# Fitting a minibinder to a DUF6894 protein

How does a small protein grip a surface where acidic side chains lie right beside hydrophobic ones? Covering nonpolar groups is usually favorable, but a carboxylate that loses its water needs a polar partner in return. That is the problem at this site on a DUF6894 domain-containing protein from the Rhizobium/Agrobacterium group.

The target sequence: MPKYYFNVLTRDGRVEDPEGSDLPGLEEAYNSAIEDARALMSEAVLEGKDISSRNIEICDEKHSPVQIVPFRDALKVID

The starting binder, 82 residues long: SPDEKYVNEVVRLPTGTPRGNGMPADIFLLRIRMFLKRQGLPDKFPKVLEAAKAVLDDPNLSDAEKAAKIKAIIDQAVKEAQ

Here is the predicted structure of the unmutated complex.
């Protein structure tokens, strides 16, 4: 199963994923990144913090970026 | 074991400063969530998260003490699932 790394891009730098996750493909990796971003934003909102400017950088097993997922993509604008 | 390697990576506590390469606390807790999900233990995450946050917030613990306590919390959760 391919391995994907989920680095978090913040204002203060890049926080590397030291372990990675074995997932069937990029679709599953993208969905995992959306869940991660949503979980982080949910906790941040409860603390009065907006971290929606962050991104998740999905890398392959060679640590090459394959997709950038903005945190805002985990949110749907309703109004 | 495969779990031992990942647990060792998860319990490395970063300093979390702008100039440091440490892992910020919210992202560190997310990595624990990812680990428990891969182990098939999502029911353990709320309890583990609460205990880990309490350890991270304890001003009387060194980074090494925090890492050891969080590793023990994770190990106990895995053991209880066996």
């Amino acid at each position: 199963m391919p391995k994907y790394y989920f680095n978090v891009l913040t204002r203060d730098g890049r926080v590397e994923d030291p372990e990675g996750s074995d997932l069937p493909g990029l679709e599953e990796a993208y969905n995992s990144a959306i869940e991660d971003a949503r979980a982080l934003m949910s906790e941040a909102v409860l603390e009065g913090k907006d971290i929606s400017s962050r991104n998740i950088e999905i890398c392959d097993e060679k640590h090459s970026p394959v997709q950038i997922v903005p945190f805002r993509d985990a949110l749907k604008v309703i109004d | 074991s495969p779990d031992e390697k990942y647990v060792n990576e998860v319990v490395r506590l970063p300093t979390g400063t702008p100039r440091g390469n440490g892992m910020p606390a919210d992202i560190f807790l997310l990595r624990i969530r990812m680990f428990l999900k891969r182990q098939g233990l999502p029911d353990k995450f709320p309890k583990v998260l609460e205990a880990a946050k309490a350890v991270l917030d304890d001003p009387n613990l060194s980074d090494a003490e925090k890492a050891a306590k969080i590793k023990a919390i994770i190990d106990q959760a895995v053991k209880e699932a066996q």

Every structure and binding outcome here is a prediction, with no affinity measurement behind it.

At the start, the binder's first helix supplies most of the interface. Its I27, L30 and M34 rest against target V8, V15, L40 and F6, while its D26, R33 and K37 pair with opposite charges. Each mutant is compared with the parent sequence, meaning the best design so far.

## The first strand and the helices

What happens with R to E at position 12, a charge reversal in the binder's first strand? Computed binding goes up, and the mutant becomes the parent sequence. Neither side chain keeps a lasting contact with the target. Elsewhere, the backbone of binder S1 gains a hydrogen bond to target D12, and binder R33 moves its salt bridge from target D36 to E35. The effect may be indirect, since no contact at position 12 explains it.

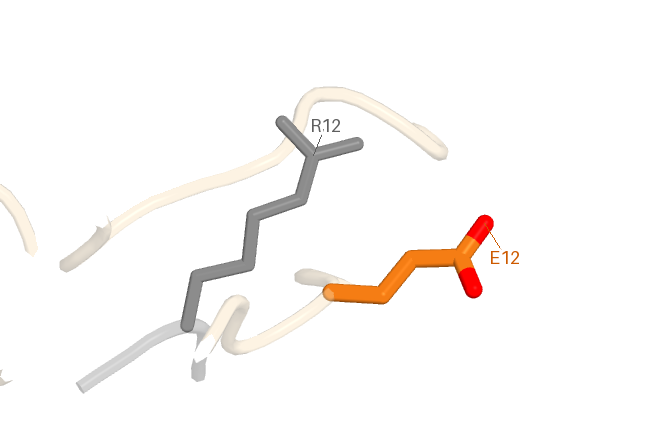
R to E at position 12, with the old binder laid onto the new pose, the old side chain gray and the new one orange; target residues, blue in close-ups, are too distant to appear. Here and below, any dashes link polar atoms that lie close in one sampled model; a bond that most other predictions lack is treated as absent in the text.

Suppose we combine R to M at position 31, in the first helix, with F to I at position 45, in the second? The pair brings a predicted gain, and both mutations are carried forward. Binder R31 hydrogen bonds to the backbone of target F6, V15 and E16 and leans on D17, whereas M31 simply packs against target V15. Position 45 has no persistent target contact in either form.

Binder R33 and R38 gain salt bridges to target D36 and D17 respectively, and binder I27 meets target R54, while binder P24 and D26 lose some packing. A flexible, nonpolar methionine plausibly suits the valine beside it, but the credit cannot be assigned to either mutation alone.

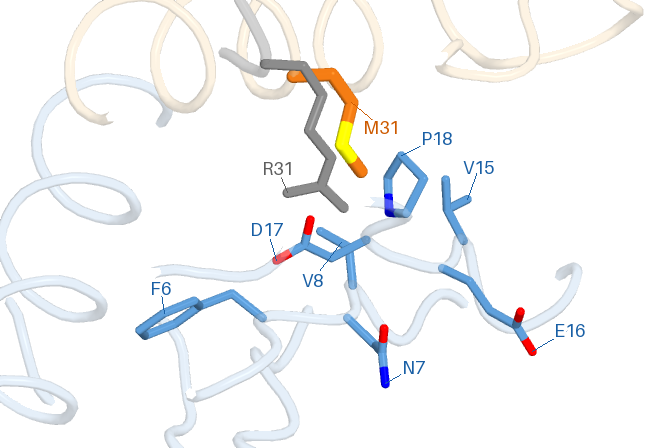
R to M at position 31, with target residues including F6, V15, E16 and D17.

How does R to N at position 38, farther along the first helix, fare? It is predicted to be harmless, and the parent sequence stays. Binder R38 forms salt bridges with target D17 and E19 and hydrogen bonds with S21 and the G20 backbone. N38 instead lies against target S21 and hydrogen bonds to the D22 backbone, while binder T17 picks up target P18 and E19. These new contacts may offset the lost charge pairs.

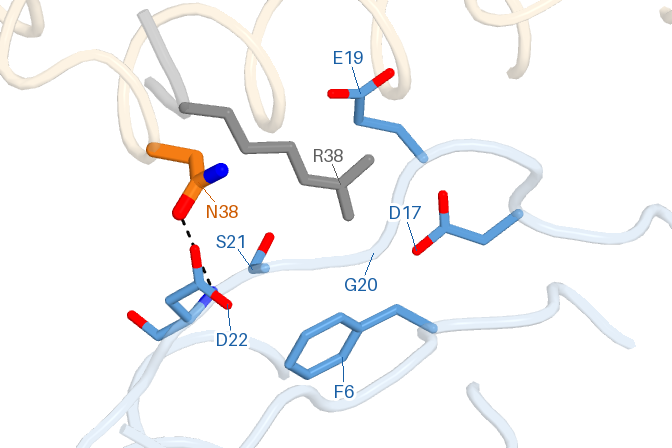
R to N at position 38, among target D17, E19, G20, S21 and D22.

## The second strand and the N-terminal loop

What does one methyl group do, in G to A at position 16 of the second strand? The result is a large predicted loss. Binder G16 only grazes target P18, yet with alanine the binder has no reliable placement on the target. Glycine can adopt backbone angles that strain other residues, so its role may be to preserve the strand's local shape.

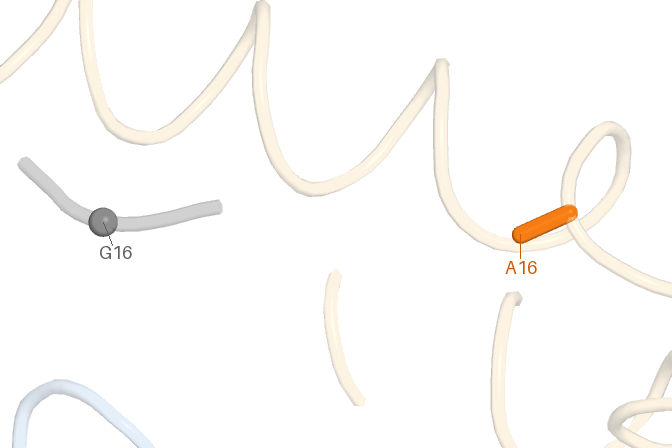
G to A at position 16, with the mutant laid onto the earlier pose and no target residue near enough to draw.

And D to F at position 3, in the N-terminal loop? Computed binding holds level, so the mutation is not kept. Binder D3 brushes target K49, while F3 finds no regular partner. The pose shifts: binder K5 and Y6 reach target P18, and Y6 hydrogen bonds to target E19 in place of binder T15. Binder E4 leaves both the like charge of target D12 and its salt bridge with R54. The exchanges seem to cancel.

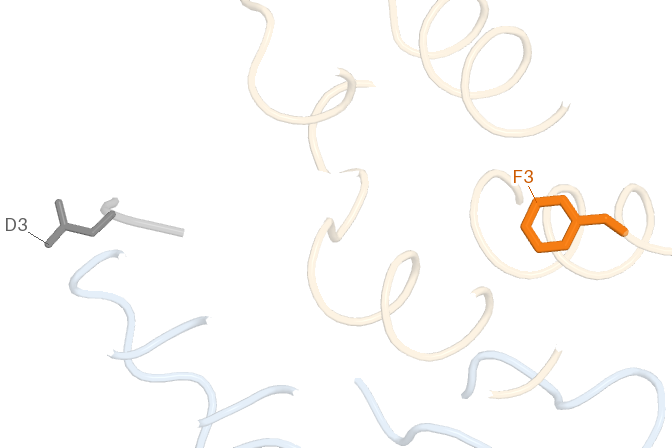
D to F at position 3, with the old binder laid onto the new pose and no target residue in drawing range.

## The binding face of the first helix

What follows from L to Q at position 30 together with R to S at position 38? Computed binding falls steeply, and no dependable complex emerges. In the parent sequence, L30 packs against D36 and L40 of the target helix, and R38 engages the target loop from D17 to S21. One mutation makes a nonpolar contact polar and the other removes reach and charge, so either or both could be responsible.

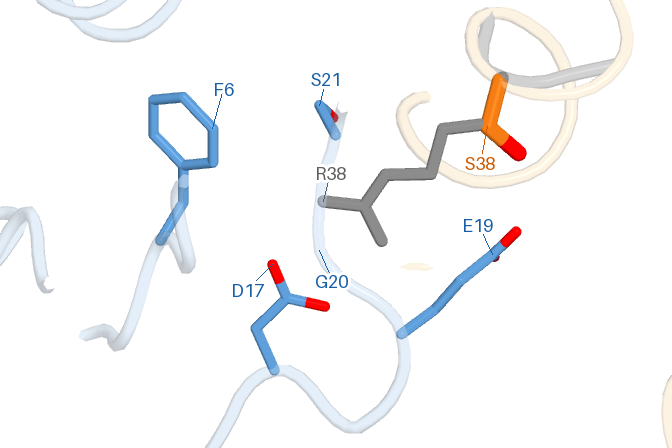
R to S at position 38, with the mutant laid onto the earlier pose beside target F6, D17, E19, G20 and S21.

How does the helix respond to aromatic rings, with M to W at position 31 and R to Y at position 38? This mutant is predicted to impair binding severely. Binder position 31 trades target V15 for P18. Binder Y38 rests on target S21 and L23 with none of arginine's salt bridges or hydrogen bonds, and binder I27 loses target R54. The new packing apparently fails to replace what is lost, though this pair alone cannot tell us which ring is costly.

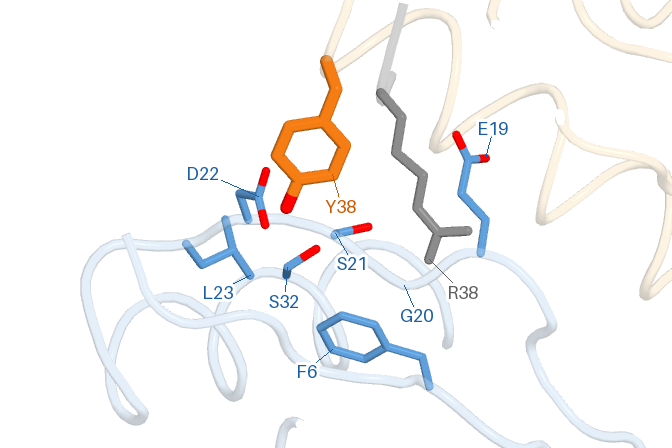
R to Y at position 38, with target residues including E19, S21, D22 and L23.

Now take F to R at position 35: what does a positive charge do here? It is predicted to be very harmful, leaving the bound arrangement uncertain. Binder F35 makes only glancing contact with target E19. One might expect arginine to pair with that glutamate, but a nearby opposite charge guarantees nothing. The phenyl ring may be supporting the binder's own structure.

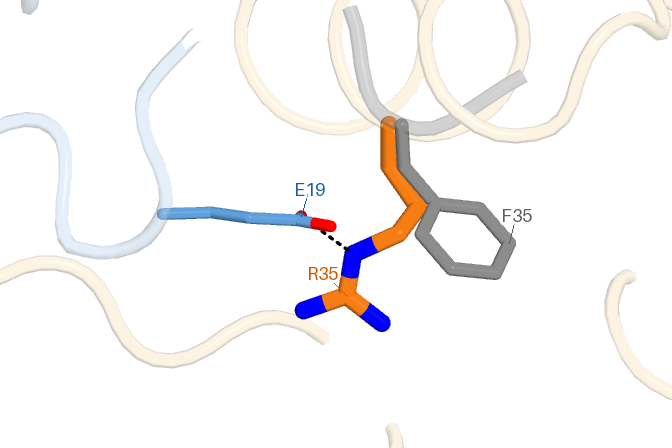
F to R at position 35, beside target E19.

What about L to K at position 30? Computed binding goes down sharply, and the binder cannot be placed with confidence. Binder L30 touches both acidic D36 and nonpolar L40 on the target. Lysine might complement the aspartate, but it would also bring a charge against the leucine. Hydrophobic packing seems to matter more, a reading that also fits the double mutant containing Q30.

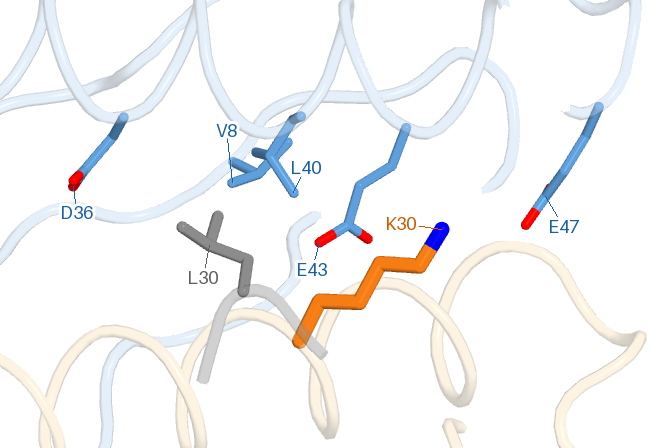
L to K at position 30, with target V8, D36, L40, E43 and E47.

What does M to W at position 31 do by itself? It is predicted to be harmless, without earning a place in the parent sequence. The larger side chain moves from target V15 to D17 and P18. Binder T17 gains contacts with target P18 and E19, while binder R38 loses its salt bridge to that glutamate. Position 31 evidently has room, so the earlier aromatic pair's loss points to Y38, alone or in combination with W31.

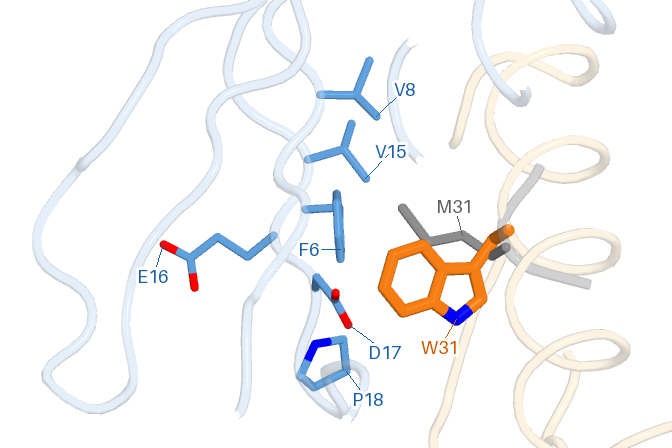
M to W at position 31, with target residues including V15, D17 and P18.

Where does R to H at position 38 fall? It gives a predicted loss. Binder H38 gives up the salt bridges to target D17 and E19, lies against S21 and D22, and hydrogen bonds to D22. Binder T17, M31 and F35 also add packing, to no net benefit. Because asparagine sheds the same salt bridges harmlessly, charge alone cannot be the reason. A rigid ring may fit this target loop less well, as tyrosine also suggests.

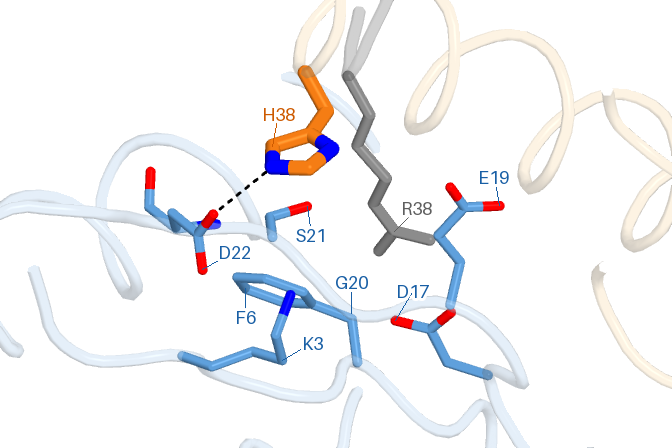
R to H at position 38, with target residues including D17, E19, S21 and D22.

What if a side chain stays hydrophobic, as in F to L at position 35? The predicted loss is large. Both residues merely skim target E19, so the interface contacts do not explain it. With arginine and leucine both costly, we can infer that phenylalanine's size or flat shape matters, perhaps for packing within the binder.

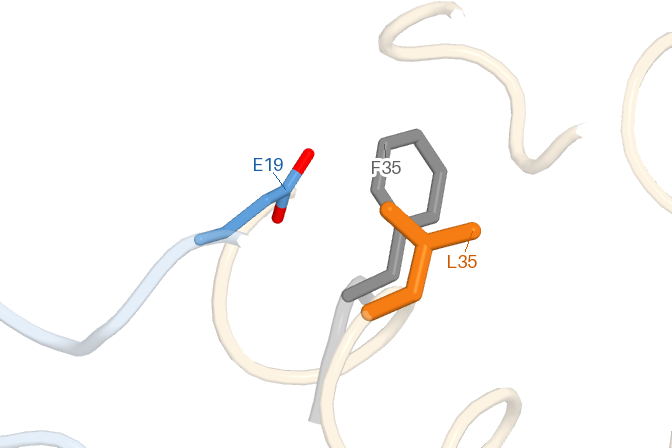
F to L at position 35, next to target E19.

How does K to Y at position 37 turn out? It is predicted to impair binding greatly, with no trustworthy pose. Binder K37 hydrogen bonds to target S32 and forms salt bridges with E35 and D36. Tyrosine can donate a hydrogen bond, but it lacks the positive charge and flexibility that probably suit this acidic stretch of helix.

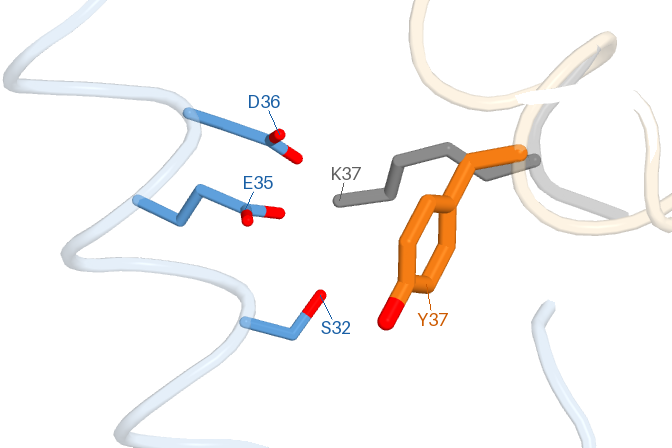
K to Y at position 37, with the mutant laid onto the earlier pose near target S32, E35 and D36.

## The flanks of the interface

What comes of removing two charges, through E to Y at position 4 in the N-terminal loop and R to N at position 33 in the first helix? Computed binding drops a long way. Binder E4 pairs with target R54 despite sitting near acidic D12, and binder R33 pairs with target E35 and D36. Neither replacement holds on to the target. Binder K37 also loses target E35, although binder D26 regains target L40. Lost charge pairing is a likely cause, but each mutation's share is unknown.

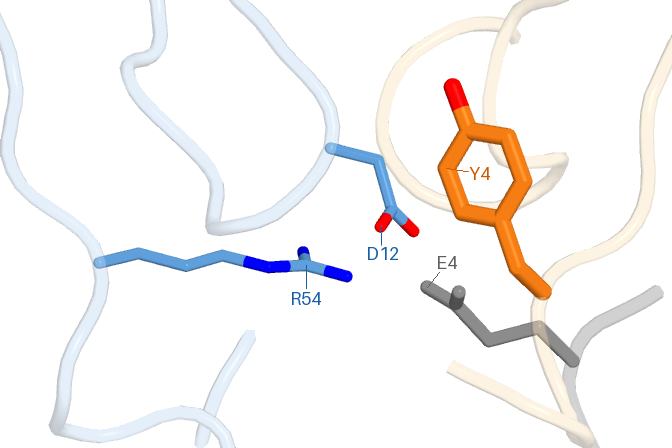
E to Y at position 4, with target D12 and R54.

And if the only change is E to R at position 4? That reversal is predicted to be harmful. Binder R4 forms a salt bridge with target D12 but now sits close to the positive target residues R11 and R54. Either charge meets both attraction and repulsion in this mixed patch, and the balance appears to favor glutamate.

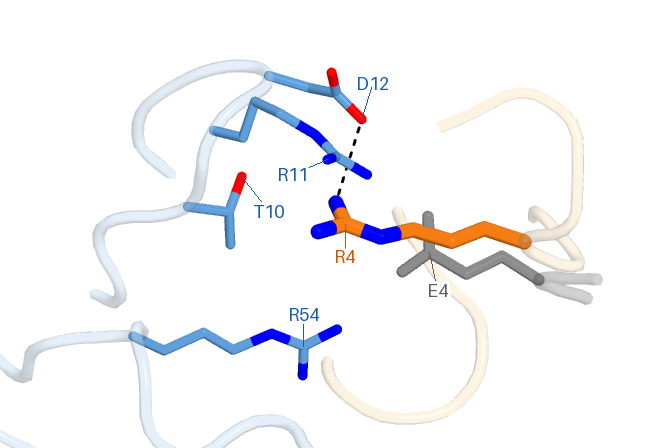
E to R at position 4, with target T10, R11, D12 and R54.

What should we expect from R to I at position 19, in the second strand? It brings a large predicted gain, and this mutant becomes the parent sequence. Binder R19 lightly touches target R14 and E16, whereas I19 just reaches target P18. Binder T17 now packs against target P18 and E19 and hydrogen bonds to the latter, while binder I27 loses target R54.

The same T17 contacts appear in mutants with no predicted gain, so they cannot be the whole explanation. Taking a positive charge away from target R14 and offering a nonpolar group to the proline may both contribute.

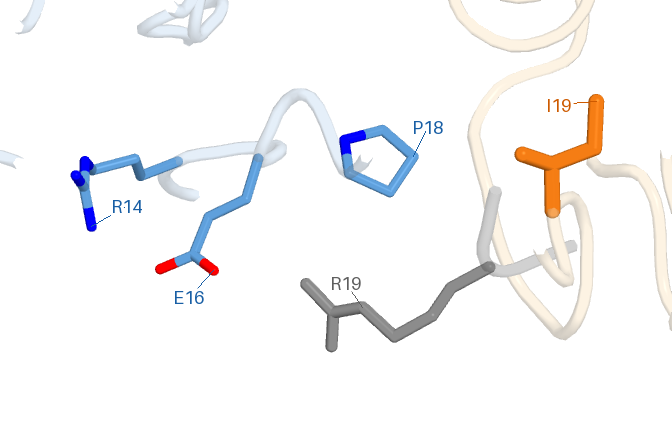
R to I at position 19, with target R14, E16 and P18.

Does the length of an acid matter, in D to E at position 3? Computed binding is essentially unchanged, and aspartate stays. The faint contact between binder D3 and target K49 disappears with glutamate. Since phenylalanine is also neutral here, this loop position seems to contribute little.

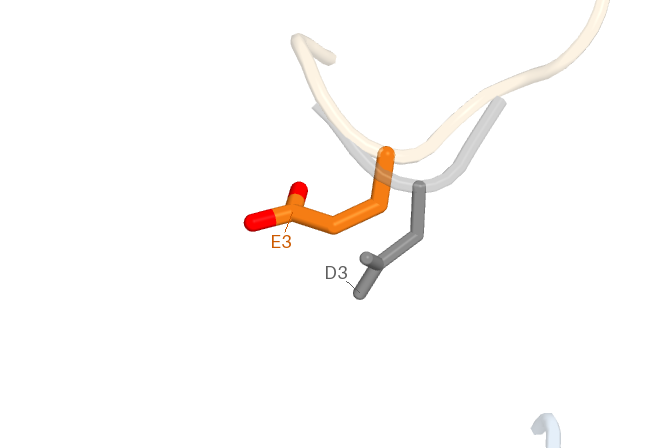
D to E at position 3, with no target residue close enough to show.

What does S to D at position 1 do at the tip of the chain? The mutation is predicted to be neutral and is left behind. Binder S1 has marginal contact with target R11 and D12, and D1 with R11 alone. No salt bridge results, perhaps because a chain end is too mobile to hold one.

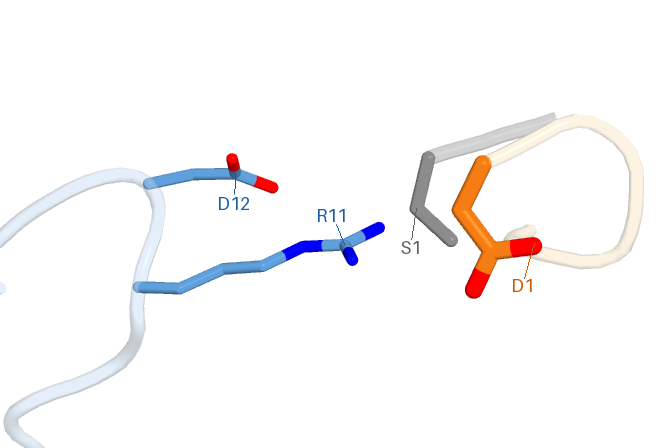
S to D at position 1, near target R11 and D12.

Does branching matter in the second strand, with I to L at position 19? There is neither a predicted gain nor a loss, so isoleucine remains. Binder L19 packs against target P18, which I19 only brushes, but the fuller contact brings no clear advantage. Being aliphatic, or simply not being arginine, seems more important than exact shape.

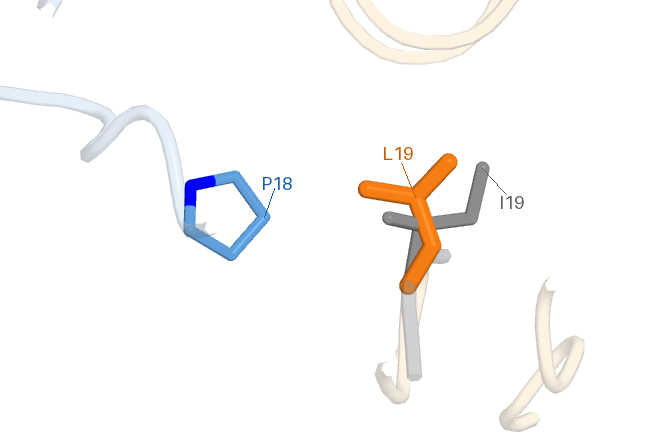
I to L at position 19, beside target P18.

## The whole interface

The best design carries R to E at position 12, R to I at position 19, R to M at position 31 and F to I at position 45. It has a confidently modelled interface and is predicted to bind far better than the start.

Its sequence: SPDEKYVNEVVELPTGTPIGNGMPADIFLLMIRMFLKRQGLPDKIPKVLEAAKAVLDDPNLSDAEKAAKIKAIIDQAVKEAQ

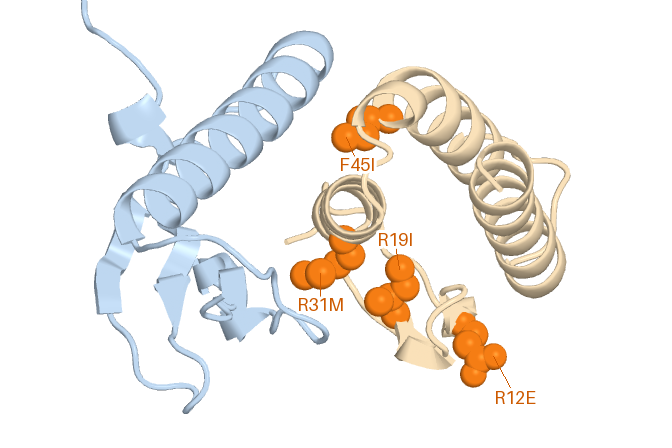
The final complex, with the target pale blue, the binder pale orange and side chains that differ from the start as orange spheres.

So what does this target want? The predictions favor a helix with a nonpolar center and charged borders. Binder I27, L30 and M34 cover target V8, V15, L40 and F6, with binder M23 assisting at the same patch. Positive residues at binder positions 33 and 37 meet target E35 and D36, binder K53 meets target E43 and E47, and acids at binder positions 4 and 26 face target R54. Of these binder positions, 23, 26, 27, 34 and 53 are supported only by modelled contacts, as none is mutated.

Along the target loop from D17 to S21, the predictions favor binder isoleucine or leucine at 19 and accept methionine or tryptophan at 31 and arginine or asparagine at 38. Binder T15 and T17 supply hydrogen bonds to target E19. The predictions argue against lysine at binder position 30, tyrosine at 37, rings at 38 and arginine at 4. They also favor keeping binder G16 and F35, which hardly touch the target but whose tested replacements all bring large predicted losses.